A tryptophan and a tyrosine sit side by side on a surface loop of this target, an aromatic patch beside charged and greasy neighbours. The target is a siderophore-interacting protein from *Chitinophaga costaii*, and the sequence shown may be only one of its domains. The binder is a small helical protein of 88 residues. Structures and binding effects alike are computed by a model; nothing here has been measured.

Target sequence: MPRGKEIYKRNFACHMVIGDETSLGTALSIKAETEKHDRNFASIFELDDHEVLRELKLYGSHTTKNTAHKLTEQLDTLIKEGTIDPTATAFYITGNGATLQAVRQRLKQSGVANNQIVAQTYWIAGKKGL

Starting binder: MPSPKEELLEFLFEVARAVGVDSPEVRRLIRLLVRAMGEERAEEQLELLESRSPEEVRYIFAVFVFGPESPDFEPVFPPEGFLYFLRN

Predicted starting complex, target first:
């Protein structure tokens, strides 16, 4: 069994990854575990080359490489449309630190509890070796 | 003269070999992950990796390529379902 089982084992109906190109490995791992347990997988990525999602079988949603604003707009749209139920979803936010903070803040404003969110910064624009 | 993406690709292949997960499937995945980047982002990623200890590099590699196995993002090499997914 893989280590680090806390949020995977909370039996949320959906597991959603929000990130960028540095998040794709994370997304594949979570998708594999989610599907193994008969749960839904969703994702939003900020990417320069969107065709990679097709080759990785990460179908669904994506945005252009831009700003945290675009990711939060798409997240809001998915929630408003009922595609994502924020009360039944575990969120995994990774990649850019500024984007992560913006998404985390927006999720909290939508009523998502801290125990539904796993967040890990991979990089921060303009900071090297801090 | 190699571009930042070409340099990052070779760096990640070398890490894969060093940690014992070098395979055609892992190399294909690494190529796709680097292809998803822009050149500026690849340069930033390479600079990050070059500034870190070997232990930190292995951790960053594992999370970047295989993803975390825990809420605290501790890597496992390789995750059980990950290799199956790549082969199918």
């Amino acid at each position: 069994m893989p280590r680090g089982k806390e949020i995977y084992k909370r039996n949320f109906a959906c597991h959603m990854v929000i990130g960028d190109e540095t998040s794709l490995g994370t997304a594949l791992s979570i998708k594999a575990e989610t599907e193994k347990h008969d749960r839904n997988f969703a994702s939003i990525f900020e990417l320069d080359d969107h065709e990679v999602l097709r080759e990785l079988k990460l179908y669904g949603s994506h945005t252009t490489k831009n700003t945290a604003h675009k990711l939060t707009e798409q997240l809001d749209t998915l929630i408003k449309e009922g595609t994502i139920d924020p009360t039944a979803t575990a969120f995994y936010i990774t990649g850019n630190g500024a984007t992560l903070q913006a998404v985390r803040q927006r999720l909290k404003q939508s009523g998502v509890a801290n125990n539904q969110i796993v967040a890990q910064t991979y990089w921060i624009a303009g900071k090297k070796g801090l | 003269m190699p571009s930042p993406k070409e340099e990052l690709l070779e760096f990640l292949f070398e890490v894969a070999r060093a940690v014992g997960v070098d395979s055609p499937e892992v190399r294909r995945l690494i190529r796709l992950l680097v292809r998803a980047m822009g050149e500026e982002r690849a340069e930033e990623q390479l600079e990050l990796l070059e500034s870190r200890s070997p232990e930190e590099v292995r951790y960053i590699f594992a999370v970047f390529v295989f993803g975390p196995e825990s809420p605290d993002f501790e890597p496992v090499f390789p995750p059980e379902g990950f290799l199956y997914f790549l082969r199918n």

The aromatic pair is the target's Tyr122 and Trp123. In the starting model, the binder's Val63 packs against the tyrosine and its Arg41 against the tryptophan. Helix 2 of the binder, residues 28 to 36, lies against a target helix carrying Val52, Glu55 and Leu56. A binder loop from Gly67 to Phe73 covers a third area, around the target's Thr26, Val118 and Gln120. Each step below changes the running best, which at first is the starting design.

## Step 1: positions 38 and 76

True or false: the substitutions glycine 38 to histidine and valine 76 to glutamate would cost the binder some of its predicted binding to the target? True; predicted binding is lost, and the running best stays as it was. Gly38 sits on the loop after helix 2, where its backbone hydrogen-bonds to the target's Asp48. Val76, on another loop, has no steady target contact. The model gives the variant no dependable pose, so its new contacts can't be read. Histidine may simply be too bulky where glycine had no side chain, though the two changes are not separated.

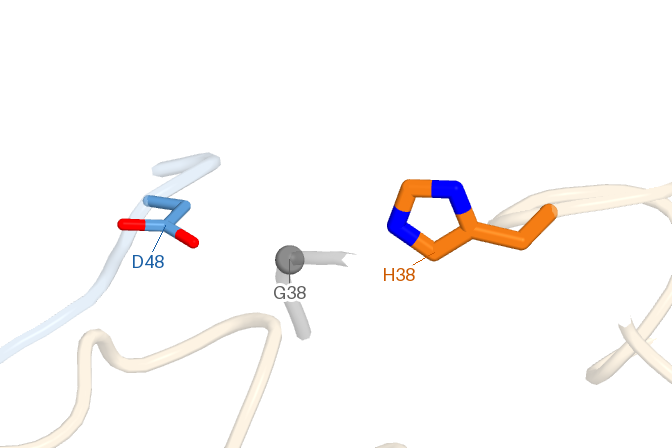
Close-up of glycine 38 to histidine laid onto the earlier design's pose, near the target's Asp48, with the old side chain gray, the new one orange and the target's residue blue. Only one of the repeated predictions is pictured each time, with dashes for its possible hydrogen bonds; only those that persist from model to model count as bonds in the text.

## Step 2: positions 32, 35 and 73

Should leucine 32 to serine, arginine 35 to isoleucine and phenylalanine 73 to leucine be avoided together? Yes, predicted binding drops, and the running best is kept. On helix 2, Leu32 packs on the target's Glu55 and Leu56, while Arg35 forms salt bridges with Asp49 and Glu55 and rests on Val52. Phe73, on a loop, covers Val118 and Gln120. Where the new side chains settle is uncertain. The likeliest reason is charge: isoleucine cannot pair with the target's two acids as arginine does. Still, the loss belongs to the trio.

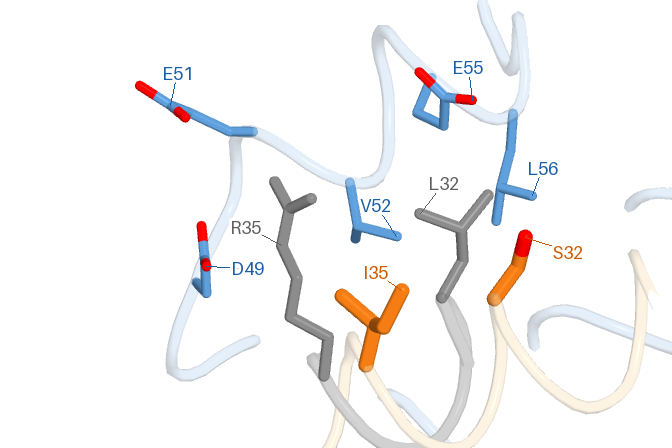
Close-up of leucine 32 to serine and arginine 35 to isoleucine, with the target's Asp49, Glu51, Val52, Glu55 and Leu56.

## Step 3: positions 32 and 67

Does combining leucine 32 to glutamate with glycine 67 to tryptophan improve predicted binding, or is it a liability? It's a liability in the model, so the running best does not change. Leu32 is the helix 2 residue lying on the target's Glu55 and Leu56; Gly67 makes only light contact with Gly25 and Thr26 from its loop. No trustworthy pose shows what replaces these contacts. Glutamate probably suits its spot badly, since it sets a negative charge near the target's Glu55. The tryptophan's share remains unknown.

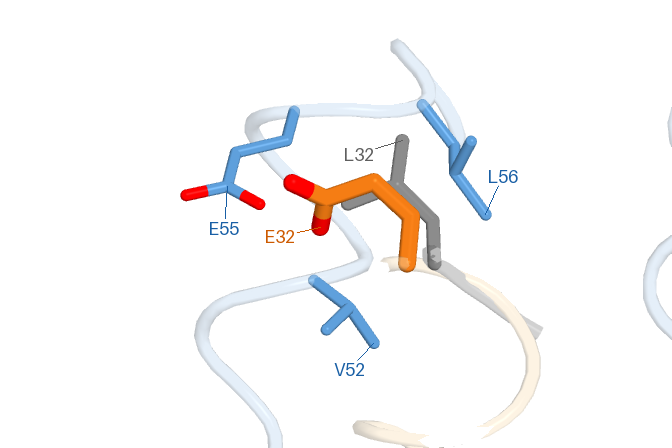
Close-up of leucine 32 to glutamate, with the target's Val52, Glu55 and Leu56.

## Step 4: positions 67 and 68

Are glycine 67 to alanine and proline 68 to leucine substitutions you'd regret ordering, binding-wise? Probably; predicted binding gets worse, and neither is carried forward. These neighbours share a loop. Gly67 grazes the target's Gly25 and Thr26, while Pro68 packs on Thr26 and its backbone hydrogen-bonds to Tyr8. The variant's pose is too uncertain to show which contacts survive. Both glycine and proline have unusual backbone preferences, so replacing them may loosen or reshape the loop, but the contacts can't confirm that.

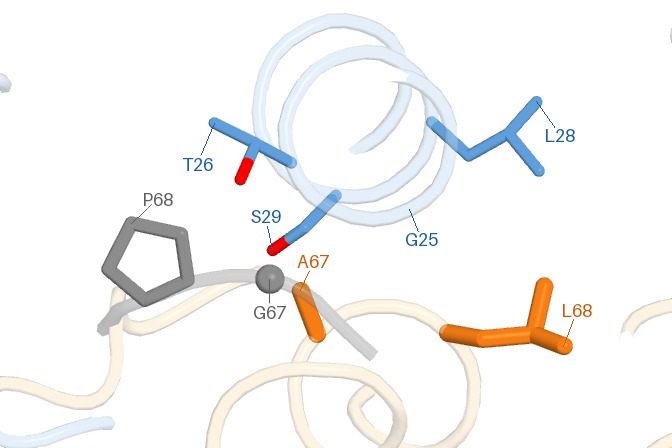
Close-up of proline 68 to leucine and glycine 67 to alanine laid onto the earlier design's pose, near the target's Gly25, Thr26, Leu28 and Ser29.

## Step 5: positions 28, 32 and 80

Is predicted binding to the target preserved, improved or reduced following arginine 28 to phenylalanine, leucine 32 to valine and glutamate 80 to arginine? Preserved, near enough, so the running best stays in place. At the start of helix 2, Arg28 has a salt bridge with the target's Glu55; Phe28 only grazes that residue. Val32 keeps a greasy contact, now with Val52 and Leu56 instead of Glu55 and Leu56. Position 80 has no steady contact before or after. Valine's retained hydrophobic character may help explain why the set is tolerated.

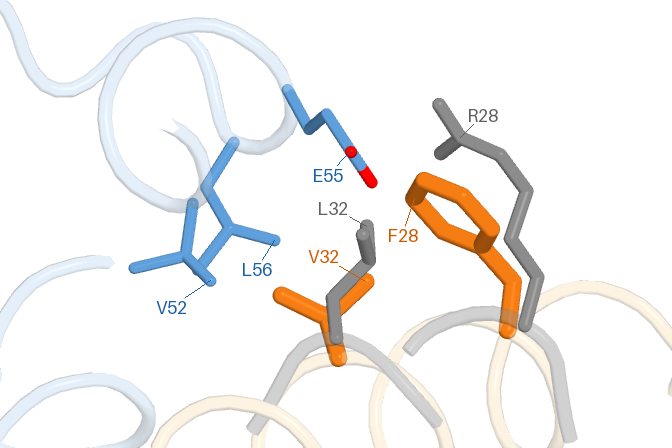
Close-up of leucine 32 to valine and arginine 28 to phenylalanine, with the target's Val52, Glu55 and Leu56.

## Step 6: positions 29 and 35

True or false: leucine 29 to asparagine plus arginine 35 to aspartate would cost the binder some of its predicted binding? True, the model expects a loss, and the running best is unchanged. Leu29 touches the target's Leu28 and Leu56 lightly. Arg35 does more, with salt bridges to Asp49 and Glu55 and packing on Val52. The new arrangement can't be modelled with confidence, but the charge reversal is a sensible suspect: aspartate would face acids that arginine had been pairing with. Asparagine's contribution is not isolated.

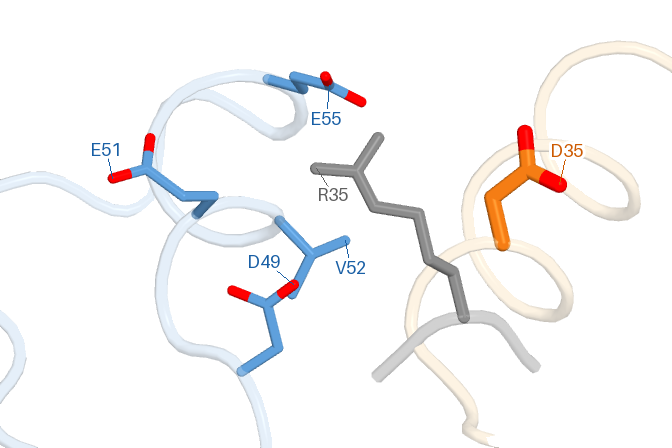
Close-up of arginine 35 to aspartate, with the target's Asp49, Glu51, Val52 and Glu55.

## Step 7: positions 32, 36 and 82

Should leucine 32 to phenylalanine, alanine 36 to serine and phenylalanine 82 to leucine be avoided as a set? Yes, predicted binding falls, and all three are left behind. Leu32 sits on the target's Glu55 and Leu56, and Ala36, one turn along helix 2, packs on Val52. Phe82, on helix 5, packs on Leu28. The model offers no settled picture of the replacements. Phenylalanine is greasy like leucine but larger, so crowding at position 32 is possible; nothing here separates it from the other two changes.

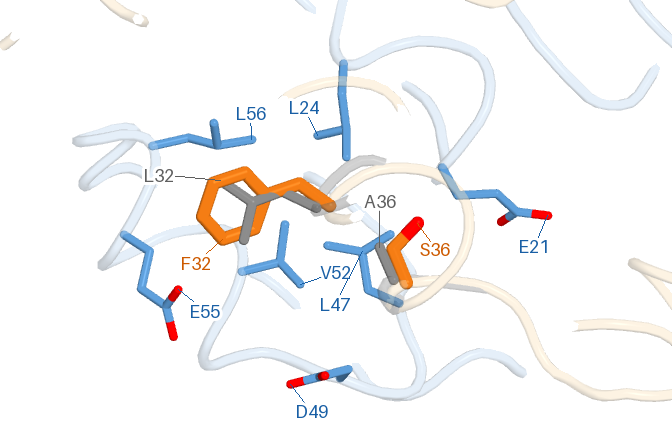
Close-up of leucine 32 to phenylalanine and alanine 36 to serine, with the target's Glu21, Leu24, Leu47, Asp49, Val52, Glu55 and Leu56.

## Step 8: positions 41, 63 and 70

Do arginine 41 to leucine, valine 63 to glutamate and serine 70 to alanine improve predicted binding, or are they a liability? Neither; the set is about neutral and the running best stands. On helix 3, Arg41 packs on the target's Trp123 and Glu21 and has a salt bridge with the latter. Leu41 keeps only the packing on Glu21. Val63 trades its packing on Tyr122 for light touches, and position 70 loses a faint contact with Gly4. The pose also shifts, bringing the binder's Met37 and Gln45 onto Trp123 and Leu48 onto Ile124. Those gains may offset the losses.

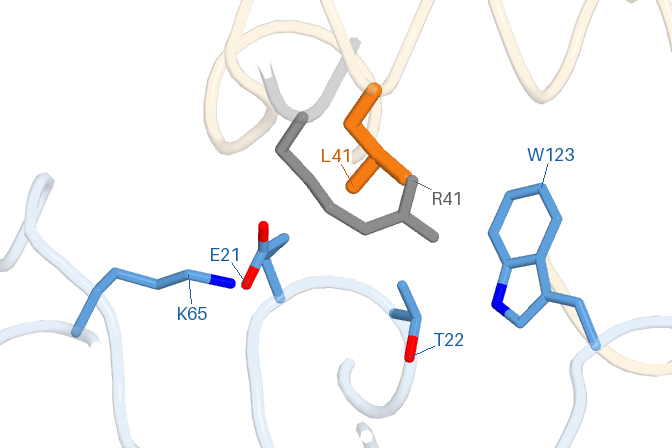
Close-up of arginine 41 to leucine, with the target's Glu21, Thr22, Lys65 and Trp123.

## Step 9: positions 69 and 74

Are glutamate 69 to serine and glutamate 74 to phenylalanine substitutions you'd regret ordering, binding-wise? Not really; predicted binding is about unchanged, and so is the running best. Glu69 brushes the target's Gly4, Lys5 and Tyr8 from its loop, and Ser69 has no steady contact. Position 74 has none in either version. The pose moves, and Phe82 loses its packing on the target's Leu28. Contacts this light at the edited positions probably leave little to lose.

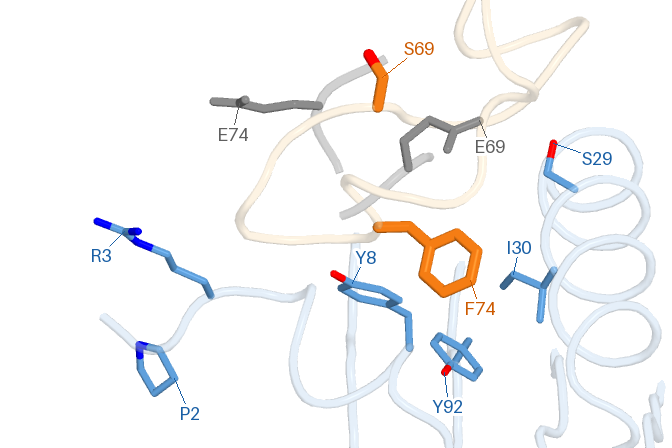
Close-up of glutamate 69 to serine and glutamate 74 to phenylalanine, with the target's Pro2, Arg3, Tyr8, Ser29, Ile30 and Tyr92.

## Step 10: positions 38 and 47

Is predicted binding preserved, improved or reduced following glycine 38 to valine and glutamate 47 to proline? Reduced, so the running best carries on without them. Gly38's backbone hydrogen-bonds to the target's Asp48, and Glu47, on helix 3, has a salt bridge with Lys128. The variant lacks a reliable pose. Proline is a plausible culprit, because it has no charge for the lysine and generally disrupts helices, but valine 38 arrives at the same time.

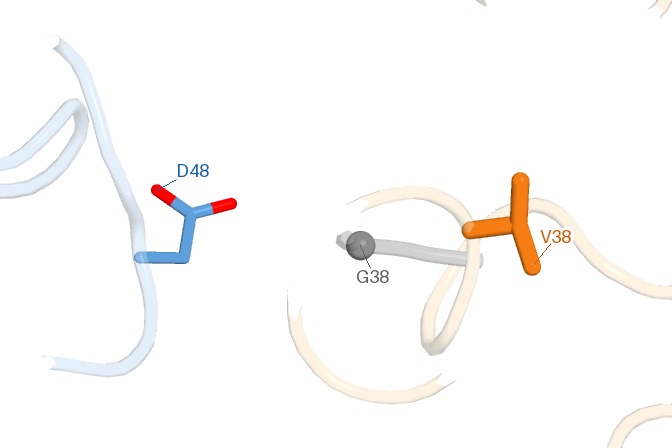
Close-up of glycine 38 to valine, with the target's Asp48.

## Step 11: positions 36 and 66

True or false: alanine 36 to histidine and phenylalanine 66 to glutamine would cost the binder some predicted binding? True, a loss is predicted, and the running best remains. Ala36 is a small helix 2 residue packed on the target's Val52. Phe66, on helix 4, only skims Gly25 and Ser29. The model cannot place the changed interface securely. Histidine is much larger and more polar than alanine, which may be awkward against a valine, though the glutamine could matter too.

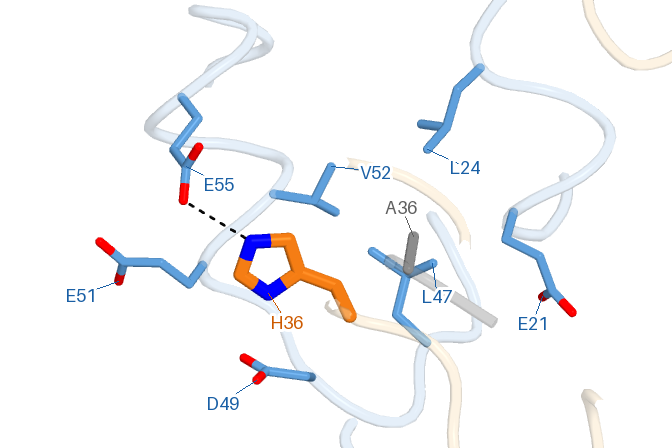
Close-up of alanine 36 to histidine, with the target's Glu21, Leu24, Leu47, Asp49, Glu51, Val52 and Glu55.

## Step 12: positions 29, 35 and 72

Should leucine 29 to isoleucine, arginine 35 to phenylalanine and aspartate 72 to glutamate be avoided? Yes, predicted binding drops, and the running best is retained. Leu29 has light contacts with the target's Leu28 and Leu56, and Asp72 has no steady ones. Arg35 holds salt bridges with Asp49 and Glu55. The replacement contacts are unclear, but phenylalanine carries no charge to answer those acids, which may account for part of the loss.

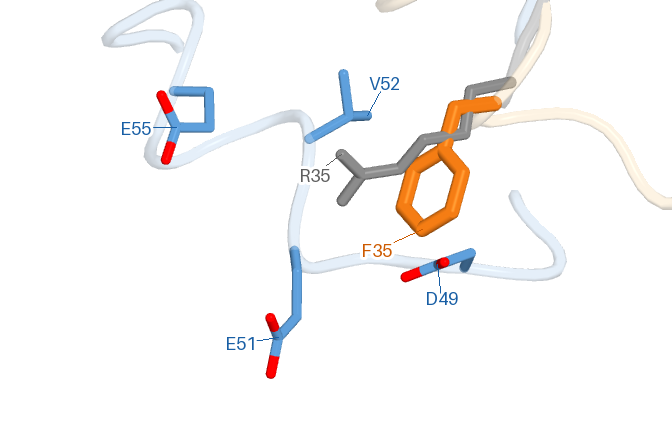
Close-up of arginine 35 to phenylalanine, with the target's Asp49, Glu51, Val52 and Glu55.

## Step 13: positions 12 and 70

Do leucine 12 to phenylalanine and serine 70 to aspartate improve predicted binding, or are they a liability? Neither; the pair comes out about neutral, and the running best holds. Position 12, on helix 1, has no steady target contact in either version. Ser70 only brushes Gly4, whereas Asp70 forms a salt bridge with the target's Arg3, a natural match of opposite charges. Ala36 also gains a backbone-to-backbone hydrogen bond with Asp48. Why these additions bring no predicted benefit is not clear from the contacts.

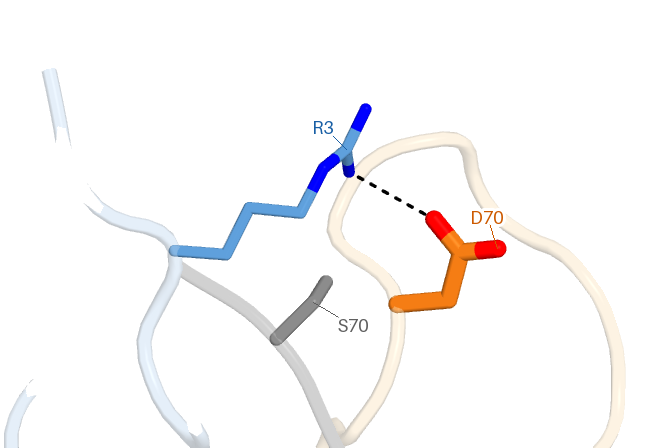
Close-up of serine 70 to aspartate, with the old binder laid onto the new pose, near the target's Arg3.

## Step 14: positions 36, 37 and 88

Are alanine 36 to lysine, methionine 37 to asparagine and asparagine 88 to glutamine substitutions you'd regret ordering, binding-wise? Probably; predicted binding worsens, and the running best is untouched. Ala36 packs on the target's Val52, Met37 packs on Glu21, and the backbone of Asn88 hydrogen-bonds to Lys57. What follows the changes can't be modelled confidently. A long, charged lysine is a doubtful partner for Val52, but this trio doesn't show how much that counts.

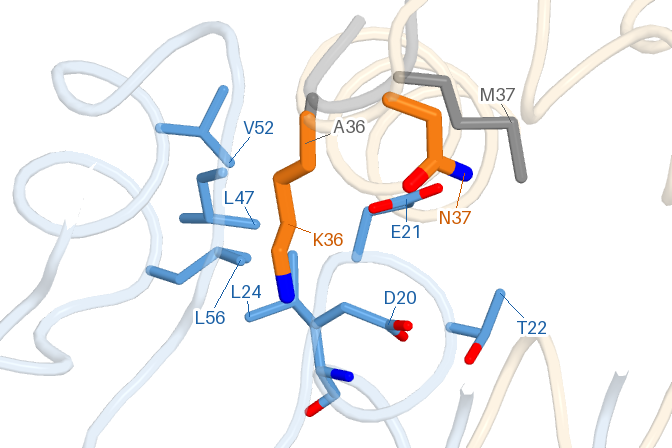
Close-up of alanine 36 to lysine and methionine 37 to asparagine laid onto the earlier design's pose, near the target's Asp20, Glu21, Thr22, Leu24, Leu47, Val52 and Leu56.

## Step 15: positions 52, 66 and 73

Is predicted binding preserved, improved or reduced following arginine 52 to tyrosine, phenylalanine 66 to methionine and phenylalanine 73 to isoleucine? Preserved, more or less, and the running best is not replaced. Tyr52 packs on the target's Gly129 and Leu130, which Arg52 only brushed. Against that, Met66 loses faint contacts, and Ile73 gives up the packing Phe73 had on Val118 and Gln120. The pose shifts, and Ala36 gains a backbone-to-backbone hydrogen bond with Asp48. The new aromatic packing may balance what is lost.

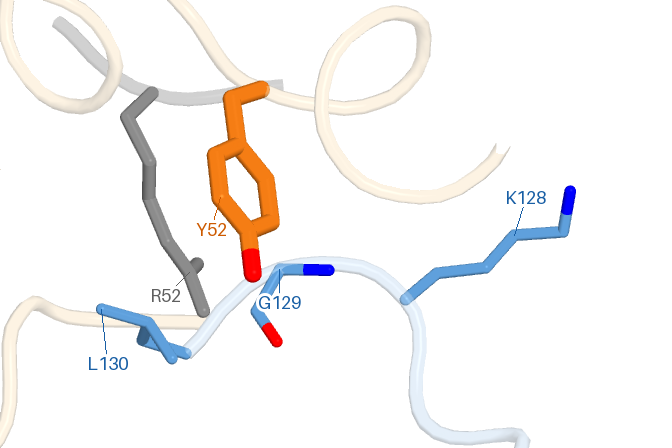
Close-up of arginine 52 to tyrosine, with the target's Lys128, Gly129 and Leu130.

## Step 16: positions 68, 72 and 82

True or false: proline 68 to tryptophan, aspartate 72 to serine and phenylalanine 82 to arginine would cost the binder some predicted binding? False; it gains, by a large margin in the model, and this variant becomes the running best. Pro68 had packed on Thr26, with a backbone hydrogen bond to Tyr8. Trp68 packs on Thr26, Thr94, Val118 and Gln120. Ser72 packs on Gly4 and its side chain hydrogen-bonds to the backbone of Lys5, where Asp72 had no steady contact. Arg82 gives up Phe82's packing on Leu28. The pose shifts too: Gln45 now packs on Tyr122, while Phe85 leaves Leu28. Tryptophan's large aromatic surface is a likely contributor, but the gain belongs to all three changes.

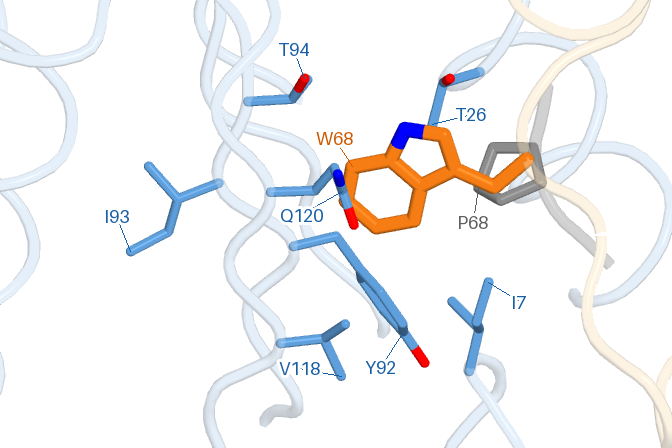
Close-up of proline 68 to tryptophan, with the target's Ile7, Thr26, Tyr92, Ile93, Thr94, Val118 and Gln120.

## Step 17: positions 33 and 44

Should leucine 33 to isoleucine and glutamate 44 to glutamine be avoided in the new running best? Yes, predicted binding drops sharply, and the three changes from step 16 go forward without these two. Position 33, on helix 2, packs on the target's Leu24 either way. Glu44 brushes Lys127 and Lys128; Gln44 has no steady contact, perhaps because it lacks the charge. The pose shifts, and Arg35 loses its salt bridge with Glu55, even as Arg28, Ala36 and Gly38 gain hydrogen bonds. These mixed contacts don't explain so large a fall.

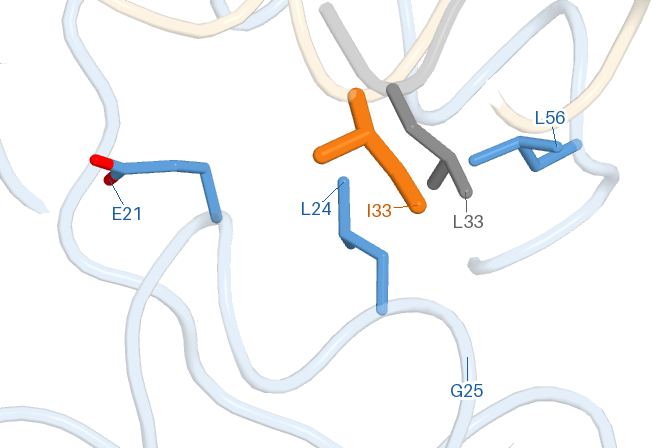
Close-up of leucine 33 to isoleucine, with the target's Glu21, Leu24, Gly25 and Leu56.

## Step 18: positions 79 and 84

Do proline 79 to aspartate and tyrosine 84 to serine improve predicted binding, or are they a liability? They improve it in the model, and the variant replaces the running best. Neither position has a steady target contact before or after: 79 is on a loop and 84 on helix 5. The differences appear elsewhere as the pose shifts. Arg35 now packs on the target's Asp49, and Arg82 on Ser29 and Ala32. Any benefit is therefore probably indirect, and the contacts don't show how it arises.

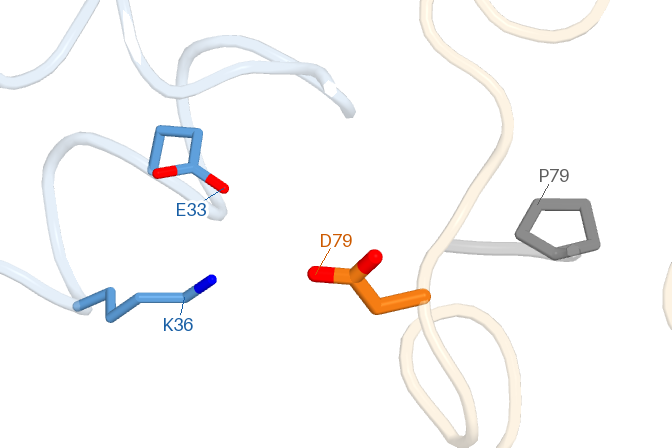
Close-up of proline 79 to aspartate, with the old binder laid onto the new pose, near the target's Glu33 and Lys36.

## The design that results

The overall best is the step 18 variant, with Trp68, Ser72, Asp79, Arg82 and Ser84. It is predicted to bind far better than the starting design.

Final binder: MPSPKEELLEFLFEVARAVGVDSPEVRRLIRLLVRAMGEERAEEQLELLESRSPEEVRYIFAVFVFGWESPSFEPVFPDEGRLSFLRN

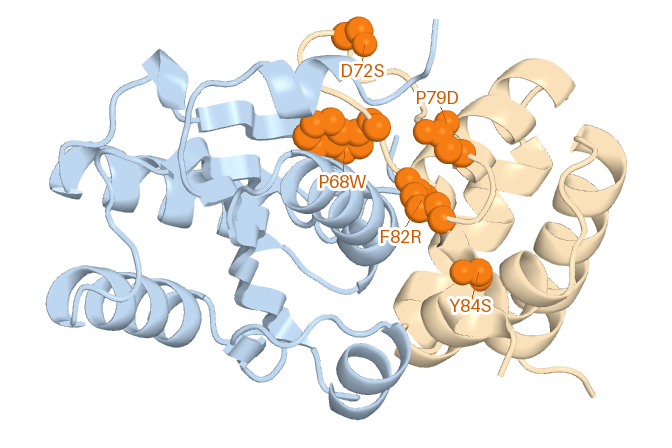
The whole final complex, with the target pale blue, the binder pale orange, and the side chains that differ from the start shown as orange spheres.

## What this target wants from a binder

The predictions favor a helix 2 that is greasy where it meets Val52, Leu56 and Leu24, and positive where it meets Asp49 and Glu55. At position 32, leucine is the safe choice and valine is tolerated in company; serine, glutamate and phenylalanine all appear in losing sets. At 35, keep arginine: isoleucine, aspartate and phenylalanine each feature in a predicted loss. At 36, keep small alanine, since serine, histidine and lysine all come with losses. Glycine 38 also looks worth keeping, as histidine and valine fare poorly there.

Around Thr26, Val118 and Gln120, a broad aromatic at position 68 is favored, with serine at 72 and arginine at 82 as its tested partners. Leucine at 68 did poorly alongside a change to Gly67. Other positions are more forgiving: 28, 41, 63 and 70 all accept changes within neutral sets, even when a salt bridge is lost or gained.

Be wary of acids facing Asp49 or Glu55, of bulk at 36 and 38, and of disturbing Leu33 and Glu44 together. Because every step combines substitutions, these are leanings for single positions, not proofs.